# Designing an antibody Fv against the bacterial toxin RelE: a round-by-round walkthrough

Target, the mRNA interferase RelE/StbE: MTYSISIKRSAAKSLENIPKPDRLRIIEAIDFLRENSSAGSVLKGEFSGLRRIRVGMYRVVYEVQDTQLTILIVRIGHRRGVYR

Starting binder, an antibody Fv with a heavy chain (HC) and a light chain (LC): VH: DVQLQESGPSLVKPSQTLSLTCSVTGDFSDLTYWSWIRKFPGNRLEYMGYVLFEWWRIYNPSLKSRISITRDTSKNQYYLDLNSVTTEDTATYYCANHLGKYWGQGTLVTVSA VL: DIVLTQSPATLSVTPGNSVSLSCRASQSVSDNLHWYQQKSHESPRLLIKYASILLSGIPSRFRGRGRGTRFRLSINSVETEDFGMYFCQQLFSYPDTFGGGTKLEIK

Folding the sequences together gives this model.
């Protein structure tokens, strides 16, 4: 099942500040989620209902919106800062 | 599957603006970089630039203020405008995704008086 | 700009023999190097991404290796459909650049 990708403006802004090689890999990994929405680990606590994938030192936090067949990219950031 | 197709004039006079359209069909991500690349006579390839979203554009500095790449998301079309062309801009023009998996067939543009 | 130098410019080979094509970068690009094949009157075809990852649908006789400034594309037991131009591209820094190409032709 193929999902469309939507991205929060703050996550898109974070992507601009990531070095080009890492940015390209992150975009490729996000595209992978369109047909693999469950690939990310489920998050708990205040991030309940969200998932995360790892791309090198970076993390992509996303929500699967099954009713809309949409993956919402919520945060993109370095592993040490993405969960704050 | 994704398909790209270039369209536009095959002949442009010097000093005019070269304008090309890339039409995209098929199943693709909104987070795809859409790029323009050209191949000169003699097989030299040049990466011209790309667009992501409706606002994020990156251009080859060698083309500086001559180039504009824009996007119409409602039509799944991407555009190249290259101003003030010379005979040195004669090339085959390709649209492609930035990671290089999908390419258009290419369109030869000749710049000649 | 990062300059990519491909060698040799032309490589003649009898089908069934193996070849290795070189791409050298003027500064380190880590593994951010792609290899393309382009046959006459066709668009470029991505063979290998990130120096060593073979794309789905590309024959296993193609193999990439390298990191930093020196990269090679190997074709084990060349087949007649393999003749054409081969280009490397760096994606490490703007602007992206391509090598000058290697023409693989029948001997």
């Amino acid at each position: 099942m193929t999902y469309s990708i939507s991205i929060k403006r703050s996550a898109a802004k974070s992507l601009e500040n990531i070095p080009k090689p890492d940015r390209l890999r992150i975009i490729e990994a996000i595209d992978f989620l369109r047909e693999n929405s469950s690939a990310g680990s489920v998050l708990k606590g205040e991030f309940s209902g969200l998932r995360r994938i790892r791309v090198g030192m970076y993390r992509v936090v996303y929500e699967v919106q099954d009713t809309q067949l949409t993956i919402l990219i919520v945060r993109i950031g370095h592993r040490r800062g993405v969960y704050r | 599957d994704v398909q790209l197709q270039e369209s536009g004039p095959s002949l442009v006079k010097p000093s005019q603006t070269l304008s090309l359209t890339c039409s995209v069909t098929g199943d693709f991500s909104d987070l795809t970089y859409w790029s323009w690349i050209r191949k000169f006579p003699g097989n030299r390839l040049e990466y011209m630039g790309y667009v992501l979203f409706e606002w994020w554009r990156i251009y080859n500095p060698s083309l500086k203020s001559r180039i504009s790449i824009t996007r119409d998301t409602s039509k799944n079309q991407y555009y190249l405008d290259l101003n003030s062309v010379t005979t040195e801009d004669t090339a085959t023009y390709y649209c492609a995704n930035h990671l290089g998996k999908y390419w258009g067939q290419g369109t030869l543009v000749t710049v000649s008086a | 700009d990062i300059v990519l130098t491909q060698s040799p410019a032309t490589l003649s080979v009898t089908p069934g023999n193996s070849v290795s094509l070189s791409c050298r970068a003027s500064q380190s690009v880590s593994d951010n190097l792609h290899w393309y094949q382009q046959k006459s009157h066709e668009s470029p075809r991505l063979l290998i991404k990130y120096a060593s990852i073979l794309l789905s649908g590309i024959p296993s006789r193609f193999r990439g290796r390298g990191r930093g400034t020196r990269f090679r594309l190997s074709i084990n037991s060349v087949e007649t459909e393999d003749f054409g131009m081969y280009f490397c591209q760096q994606l490490f820094s703007y602007p992206d650049t391509f090598g000058g190409g290697t023409k693989l032709e029948i001997k």

RelE is the toxin half of a bacterial toxin-antitoxin pair and cuts messenger RNA. The site is mostly helical. It has a greasy stripe (Ile7, Ala12, Leu15, Leu24, Ile27, Ile30) surrounded by charge: basic Lys13, Lys20, Arg23, Arg25 and Arg34, and acidic Glu16, Glu28 and Asp31.

The starting HC set Leu31, Tyr33, Phe53 and Trp56 against the greasy stripe. The LC supplied salt bridges, from Asp31 to the target's Arg25, Lys49 to Glu28, and Asp96 to Lys20. Residues are numbered straight along each chain, not by an antibody scheme.

Structures and binding changes alike were computed by a model that judges predicted interfaces; nothing here was measured. Each round mutated the best design so far, and a variant replaced it only if predicted to bind better.

## CDR-L3 and the first heavy-chain loops

The first round took LC Asp96, in CDR-L3. With LC D96G, binding was predicted to weaken greatly, so the starting design was kept. Asp96 had formed a salt bridge with the target's Lys20. Glycine has no side chain to carry a charge, which probably matters beside a lysine. The variant's own pose was too uncertain to read contacts from.

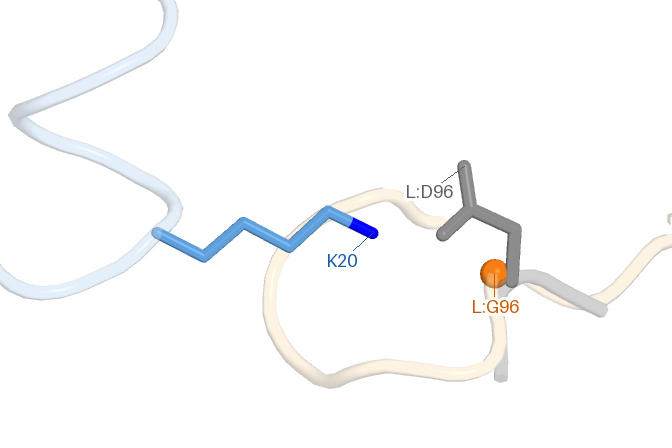
Close-up of LC D96G beside the target's Lys20, with the variant laid onto the earlier design's pose; the old side chain is gray, the new one orange and the target blue. Throughout, dashed lines are the polar contacts of just the one model drawn; some don't hold up in repeat predictions, and the text doesn't count them.

The next round paired a CDR-H1 mutation with a CDR-H3 one. Relative to the best design so far, HC S29L + H98S was predicted to make a better binder of the target, and it became the new best. Leu29 made only slight contact with the target's Arg34, and Ser98 gave up the packing His98 had made on Leu24. HC Phe53 gained packing on Leu15, but HC Asp27 lost its salt bridge with Arg34 and HC Trp55 its hydrogen bond to Glu16. On balance the contacts don't explain the gain, and the two mutations can't be separated.

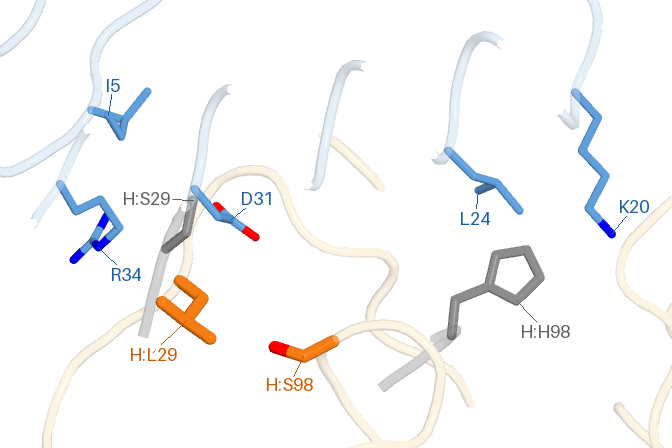
Close-up of HC S29L + H98S with the target's Ile5, Lys20, Leu24, Asp31 and Arg34.

## CDR-L3 opposite Lys20

LC Ser93 sits in the same loop as Asp96. With LC S93Q, the binder was predicted to hold the target about as firmly as before, so the best design so far stayed put. Serine had only grazed the target's Lys20, and glutamine did the same. Both are polar and uncharged, so a neutral result is unsurprising.

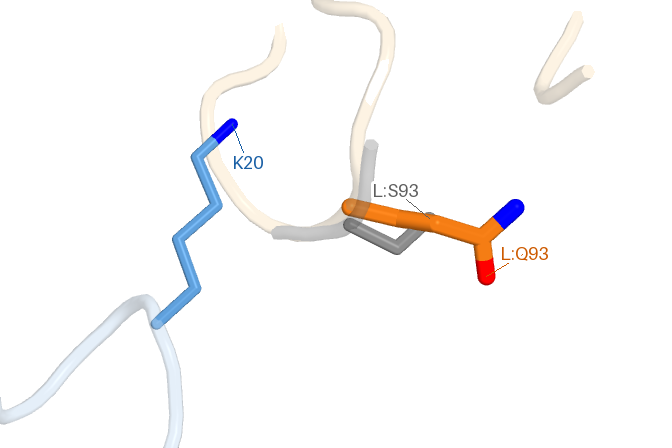
Close-up of LC S93Q with the target's Lys20.

Back at Asp96, the next round kept the charge and lengthened the side chain. With LC D96E, binding was predicted to weaken greatly, and the mutation was dropped. Glu96 still made the salt bridge with the target's Lys20 and even packed against it, so the listed contacts don't explain the loss. Glutamate's extra length may simply fit poorly here.

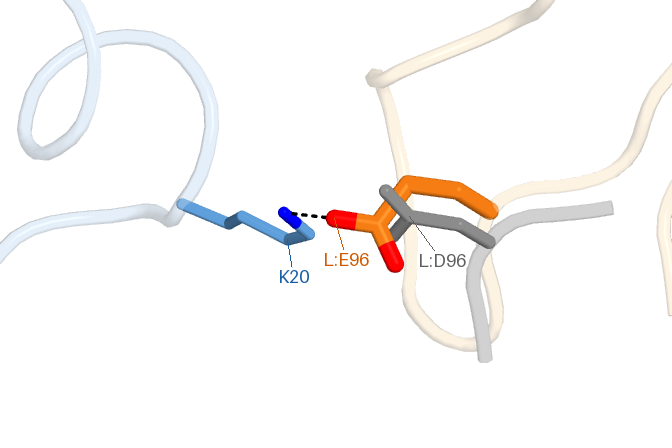
Close-up of LC D96E with the target's Lys20.

Another round changed both positions. Relative to the best design so far, LC S93T + D96N was predicted to make a far poorer binder, and it was not carried forward. No reliable pose came out, so the new contacts are unknown. Asparagine is close to aspartate in size but has no charge to offer Lys20, a plausible reason for the drop, though Thr93 was never tested alone.

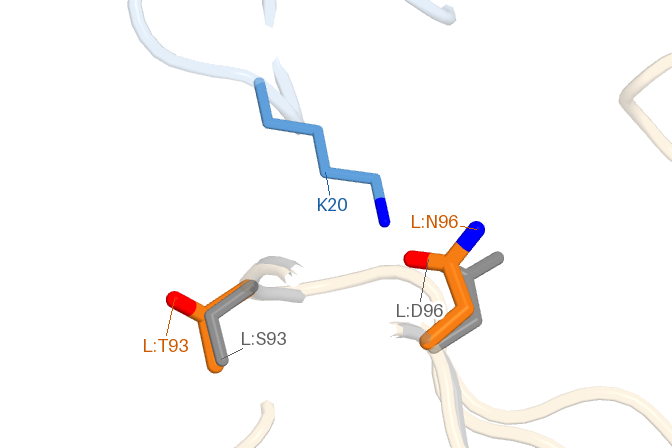
Close-up of LC S93T + D96N beside the target's Lys20, with the variant laid onto the earlier design's pose.

## CDR-H2 and CDR-H1 on the greasy stripe

HC Phe53, in CDR-H2, was by now packed on the target's Ile7 and Leu15. With HC F53M + LC D96G, the binder was predicted to hold the target far less firmly, and the best design so far was kept. The model gave no trustworthy pose. Since D96G alone had already been predicted to cost a great deal, this round says little about methionine at position 53.

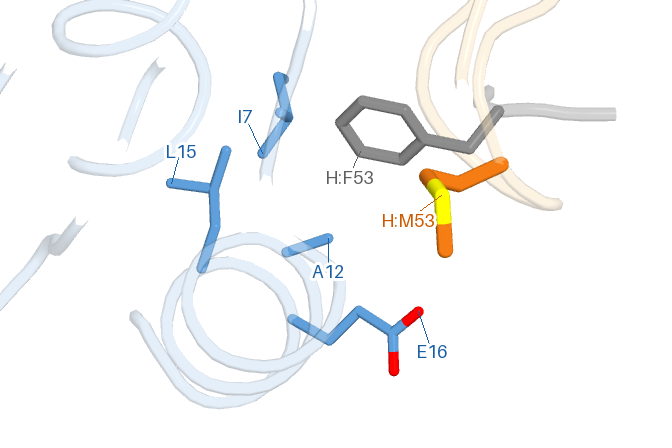
Close-up of HC F53M with the target's Ile7, Ala12, Leu15 and Glu16.

The next round spread across three loops: CDR-H1, CDR-H2 and CDR-L2. With HC D30E + HC Y50W + LC Y50V, binding was predicted to weaken greatly, and all three were discarded. HC Asp30 and HC Tyr50 had touched the target only lightly. LC Tyr50 did more, packing on Arg25 and hydrogen bonding to Glu28. Valine has neither a ring nor a hydroxyl to replace that, which may have contributed, but the pose was unreliable and the round can't assign blame.

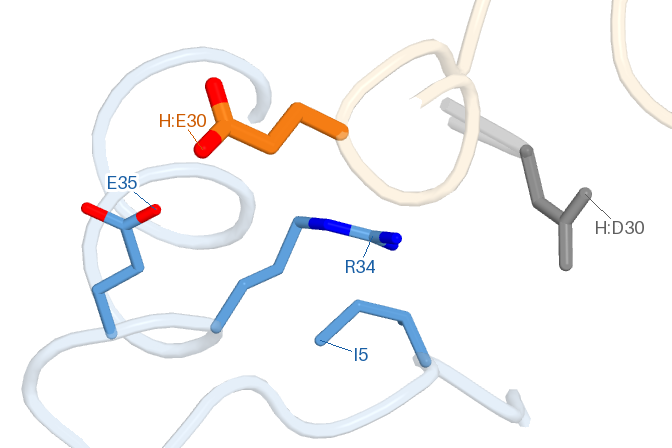
Close-up of HC D30E with the target's Ile5, Arg34 and Glu35, with the variant laid onto the earlier design's pose.

Three CDR-H1 neighbors came next. Relative to the best design so far, HC L29M + L31Q + T32D was predicted to make a far poorer binder, so it went no further. The old residues had made only light contacts: Leu29 with the target's Arg34, Leu31 with Asp31, and Thr32 with Ile27 and Asp31. A new aspartate near the target's Asp31 puts like charges close together, which may have hurt. Without a dependable pose, that remains a guess.

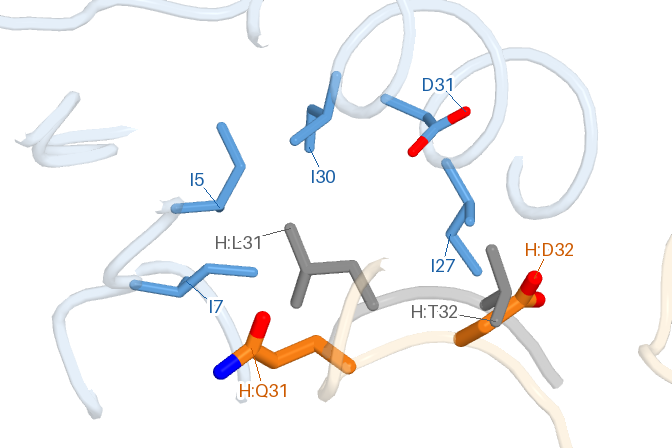
Close-up of HC L31Q + T32D with the target's Ile5, Ile7, Ile27, Ile30 and Asp31.

## CDR-L3 again, then the Arg25 and Glu28 patch

LC Tyr94 packed on the target's Lys20 and hydrogen bonded to Arg23. With LC Y94D, the binder was predicted to hold the target more firmly, and this became the best design so far. Asp94 lost the hydrogen bond to Arg23 but still packed on Lys20 and added a salt bridge with it. As the only change, it can take the credit, and the likely reason is the new negative charge beside a lysine.

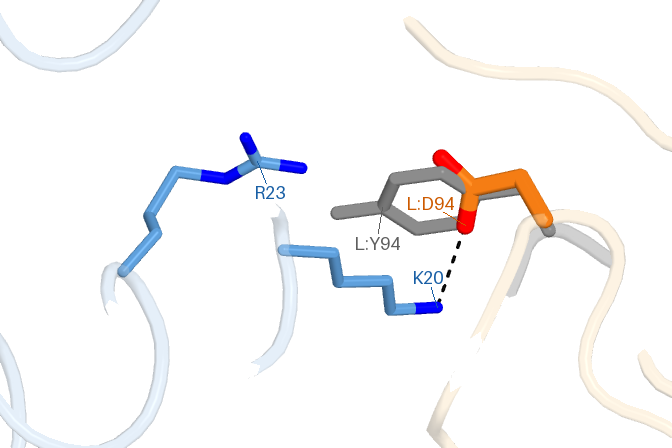
Close-up of LC Y94D with the target's Lys20 and Arg23.

LC Asp31 (CDR-L1) and LC Tyr50 (CDR-L2) both faced the target's Arg25. With LC D31N + Y50S, binding was predicted to weaken, and the earlier design was kept. Asn31 lost the salt bridge with Arg25, and Ser50 lost Tyr50's contacts with Arg25 and Glu28. LC Asn32 also dropped its hydrogen bond to Arg25, while HC Trp55 gained packing on Lys13. Less charge and less bulk at this patch would fit the result, but the two mutations can't be told apart.

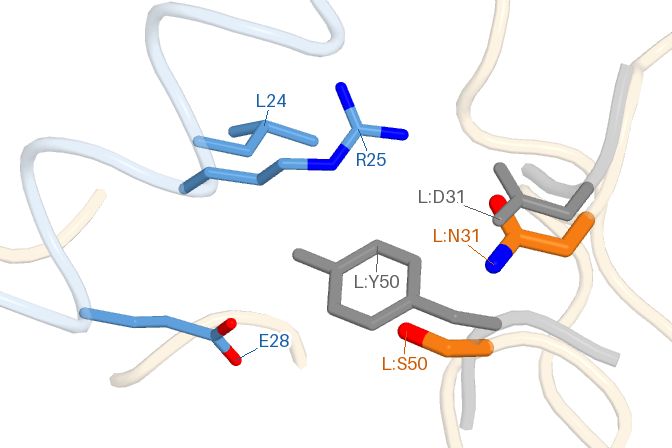
Close-up of LC D31N + Y50S with the target's Leu24, Arg25 and Glu28.

The following round touched CDR-H1, CDR-L2 and CDR-L3. Relative to the best design so far, HC F28D + LC Y50L + LC L91E was predicted to make a far poorer binder, and it was rejected. LC Leu91 had packed on the target's Leu24; Glu91 bridged to Lys20 instead. Asp28 and Leu50 had no steady contact. The binder also sat differently on the target, so the loss can't be pinned on any one position. Swapping a greasy contact for a charged one evidently wasn't enough to rescue it.

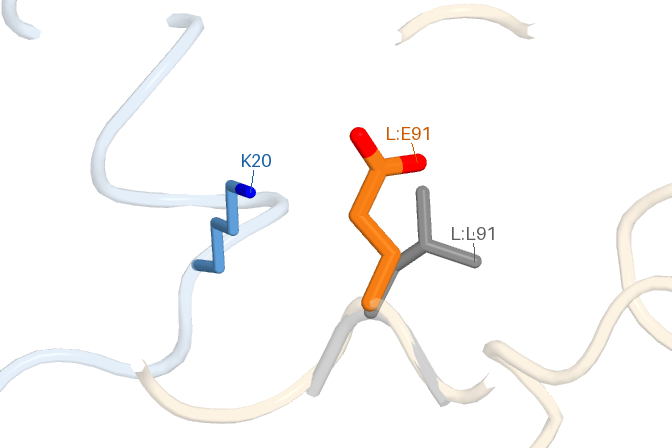
Close-up of LC L91E with the target's Lys20, with the old binder laid onto the new pose.

## The heavy-chain core and CDR-H3

HC Tyr33 was a central contact, packing on the target's Leu24 and Ile27 and hydrogen bonding to Arg23. With HC L29I + Y33N + L52Y, the binder was predicted to hold the target far less firmly, and the best design so far stood. Asn33 barely reached Ile27, Ile29 lost Leu29's packing on Asp31, and Tyr52 still packed on Ile27 as Leu52 had. LC Tyr50 also lost its contacts with Glu28. Asparagine is smaller and has no aromatic ring, a likely part of the problem, though not an isolated one.

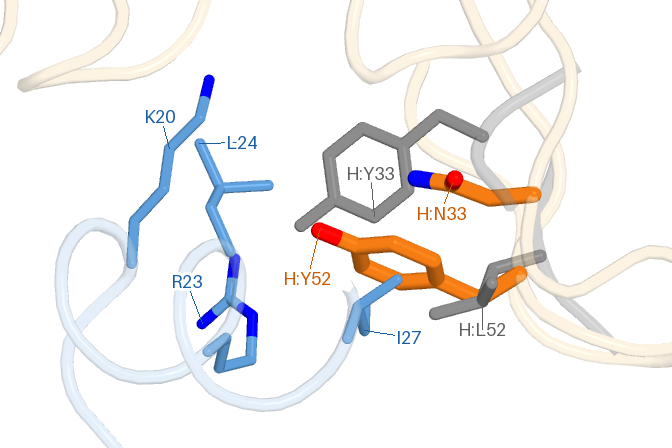
Close-up of HC Y33N + L52Y with the target's Lys20, Arg23, Leu24 and Ile27.

Three greasy residues changed together next, in CDR-H2, CDR-H3 and CDR-L3. With HC F53L + HC L99Q + LC L91V, binding was predicted to improve, giving a new best design so far. Leu53 kept only a light touch on the target's Ala12, where Phe53 had packed on Ile7, Ala12 and Leu15. Gln99 kept Leu99's packing on Leu24 and Glu28 and added hydrogen bonds to Glu28 and the backbone of Leu24. Val91 still packed on Leu24. Glutamine's polar side chain may have helped, but no single mutation earns the credit.

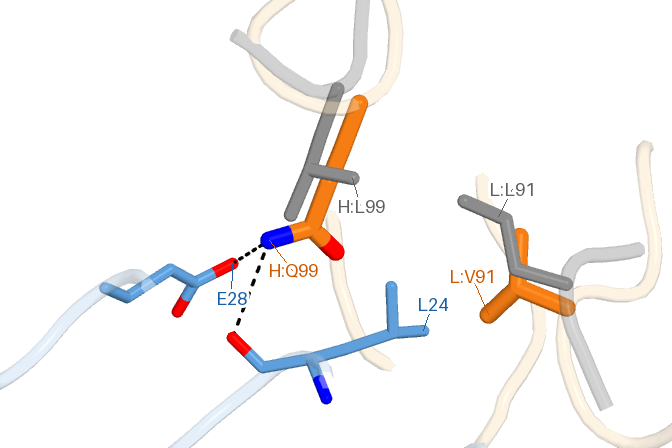
Close-up of HC L99Q + LC L91V with the target's Leu24 and Glu28.

CDR-H1 was then revisited alongside LC Asp96. Relative to the best design so far, HC L29M + HC L31Y + LC D96L was predicted to make a far poorer binder, and it was set aside. Leu29 had packed on the target's Ile5 and Asp31, and Leu31 on Ile7, Leu15 and Ile27; their replacements only brushed Arg34. Leu96 lost the salt bridge with Lys20, and a greasy side chain can't replace that charge. HC Tyr50 gained a hydrogen bond to Lys20, which evidently didn't compensate.

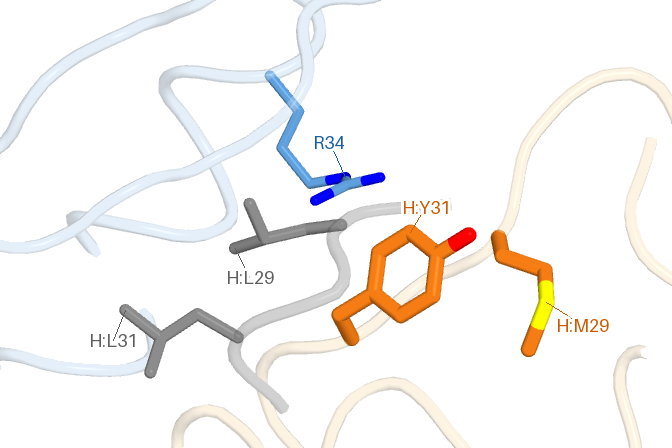
Close-up of HC L29M + L31Y with the target's Arg34, with the old binder laid onto the new pose.

LC Tyr50 finally got a round to itself. With LC Y50I, the binder was predicted to hold the target far less firmly, and tyrosine was retained. Ile50 had no steady contact, losing the packing on the target's Arg25 and Glu28 and the hydrogen bond to Glu28. HC Gln99 stopped packing on Glu28 too. Isoleucine lacks tyrosine's ring and hydroxyl, the likeliest reason for the loss.

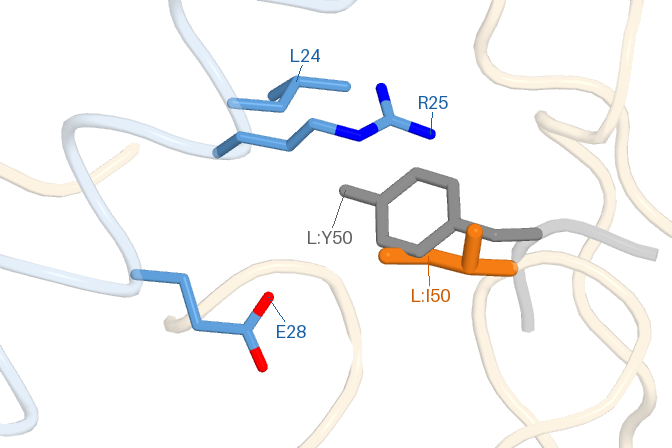
Close-up of LC Y50I with the target's Leu24, Arg25 and Glu28.

HC Gln99 was also tested alone. With HC Q99H, binding was predicted to hold about steady, so glutamine remained. His99 still packed on the target's Leu24 but lost the packing on Glu28 and both hydrogen bonds. Those extra contacts therefore seem to count for little in the prediction.

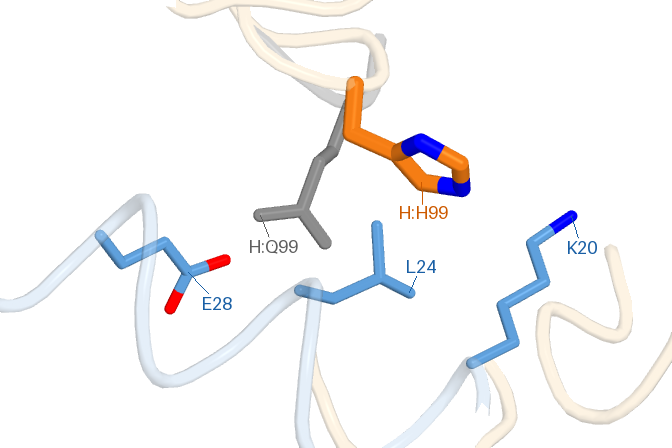
Close-up of HC Q99H with the target's Lys20, Leu24 and Glu28.

## The overall best design

The overall best was the design carrying HC S29L, F53L, H98S and L99Q with LC L91V and Y94D. It was predicted to bind far better than the start, with a confident modelled interface: VH: DVQLQESGPSLVKPSQTLSLTCSVTGDFLDLTYWSWIRKFPGNRLEYMGYVLLEWWRIYNPSLKSRISITRDTSKNQYYLDLNSVTTEDTATYYCANSQGKYWGQGTLVTVSA VL: DIVLTQSPATLSVTPGNSVSLSCRASQSVSDNLHWYQQKSHESPRLLIKYASILLSGIPSRFRGRGRGTRFRLSINSVETEDFGMYFCQQVFSDPDTFGGGTKLEIK

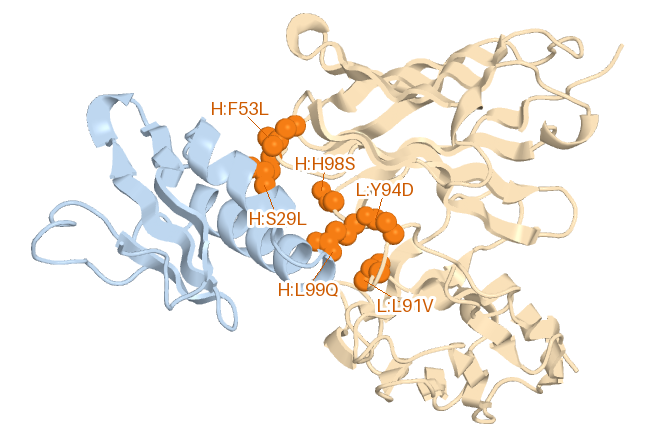
The whole final complex, with the target pale blue, the binder pale orange and the side chains that differ from the start shown as orange spheres.

## What this site wants from a binder

The clearest preference was for short acids facing the target's Lys20. The predictions favored aspartate at LC 96, where glycine and glutamate each failed alone, and asparagine and leucine failed in combinations. They also favored aspartate over tyrosine at LC 94. Between them, LC 93 tolerated serine or glutamine.

At the Arg25 and Glu28 patch, they favored tyrosine at LC 50. Isoleucine failed alone, and every combination that replaced this tyrosine lost too. Keeping LC Asp31 opposite Arg25 looked sensible, on thinner evidence.

Against the greasy stripe, they favored leucine at HC 29 and 31 and tyrosine at HC 33, though the replacements were only tried in groups. HC 99 was more forgiving, with glutamine and histidine about equal. HC Trp55 and Trp56, LC Lys49 and LC Phe92 made contacts in the final model but were never mutated, so their importance is untested.

What to avoid, on these predictions: removing or lengthening the acid at LC 96, and trading LC Tyr50 for a smaller aliphatic side chain. A contact count can also mislead, since LC D96E kept its salt bridge and still scored as a large loss. Whether any of these designs binds RelE in reality remains unknown.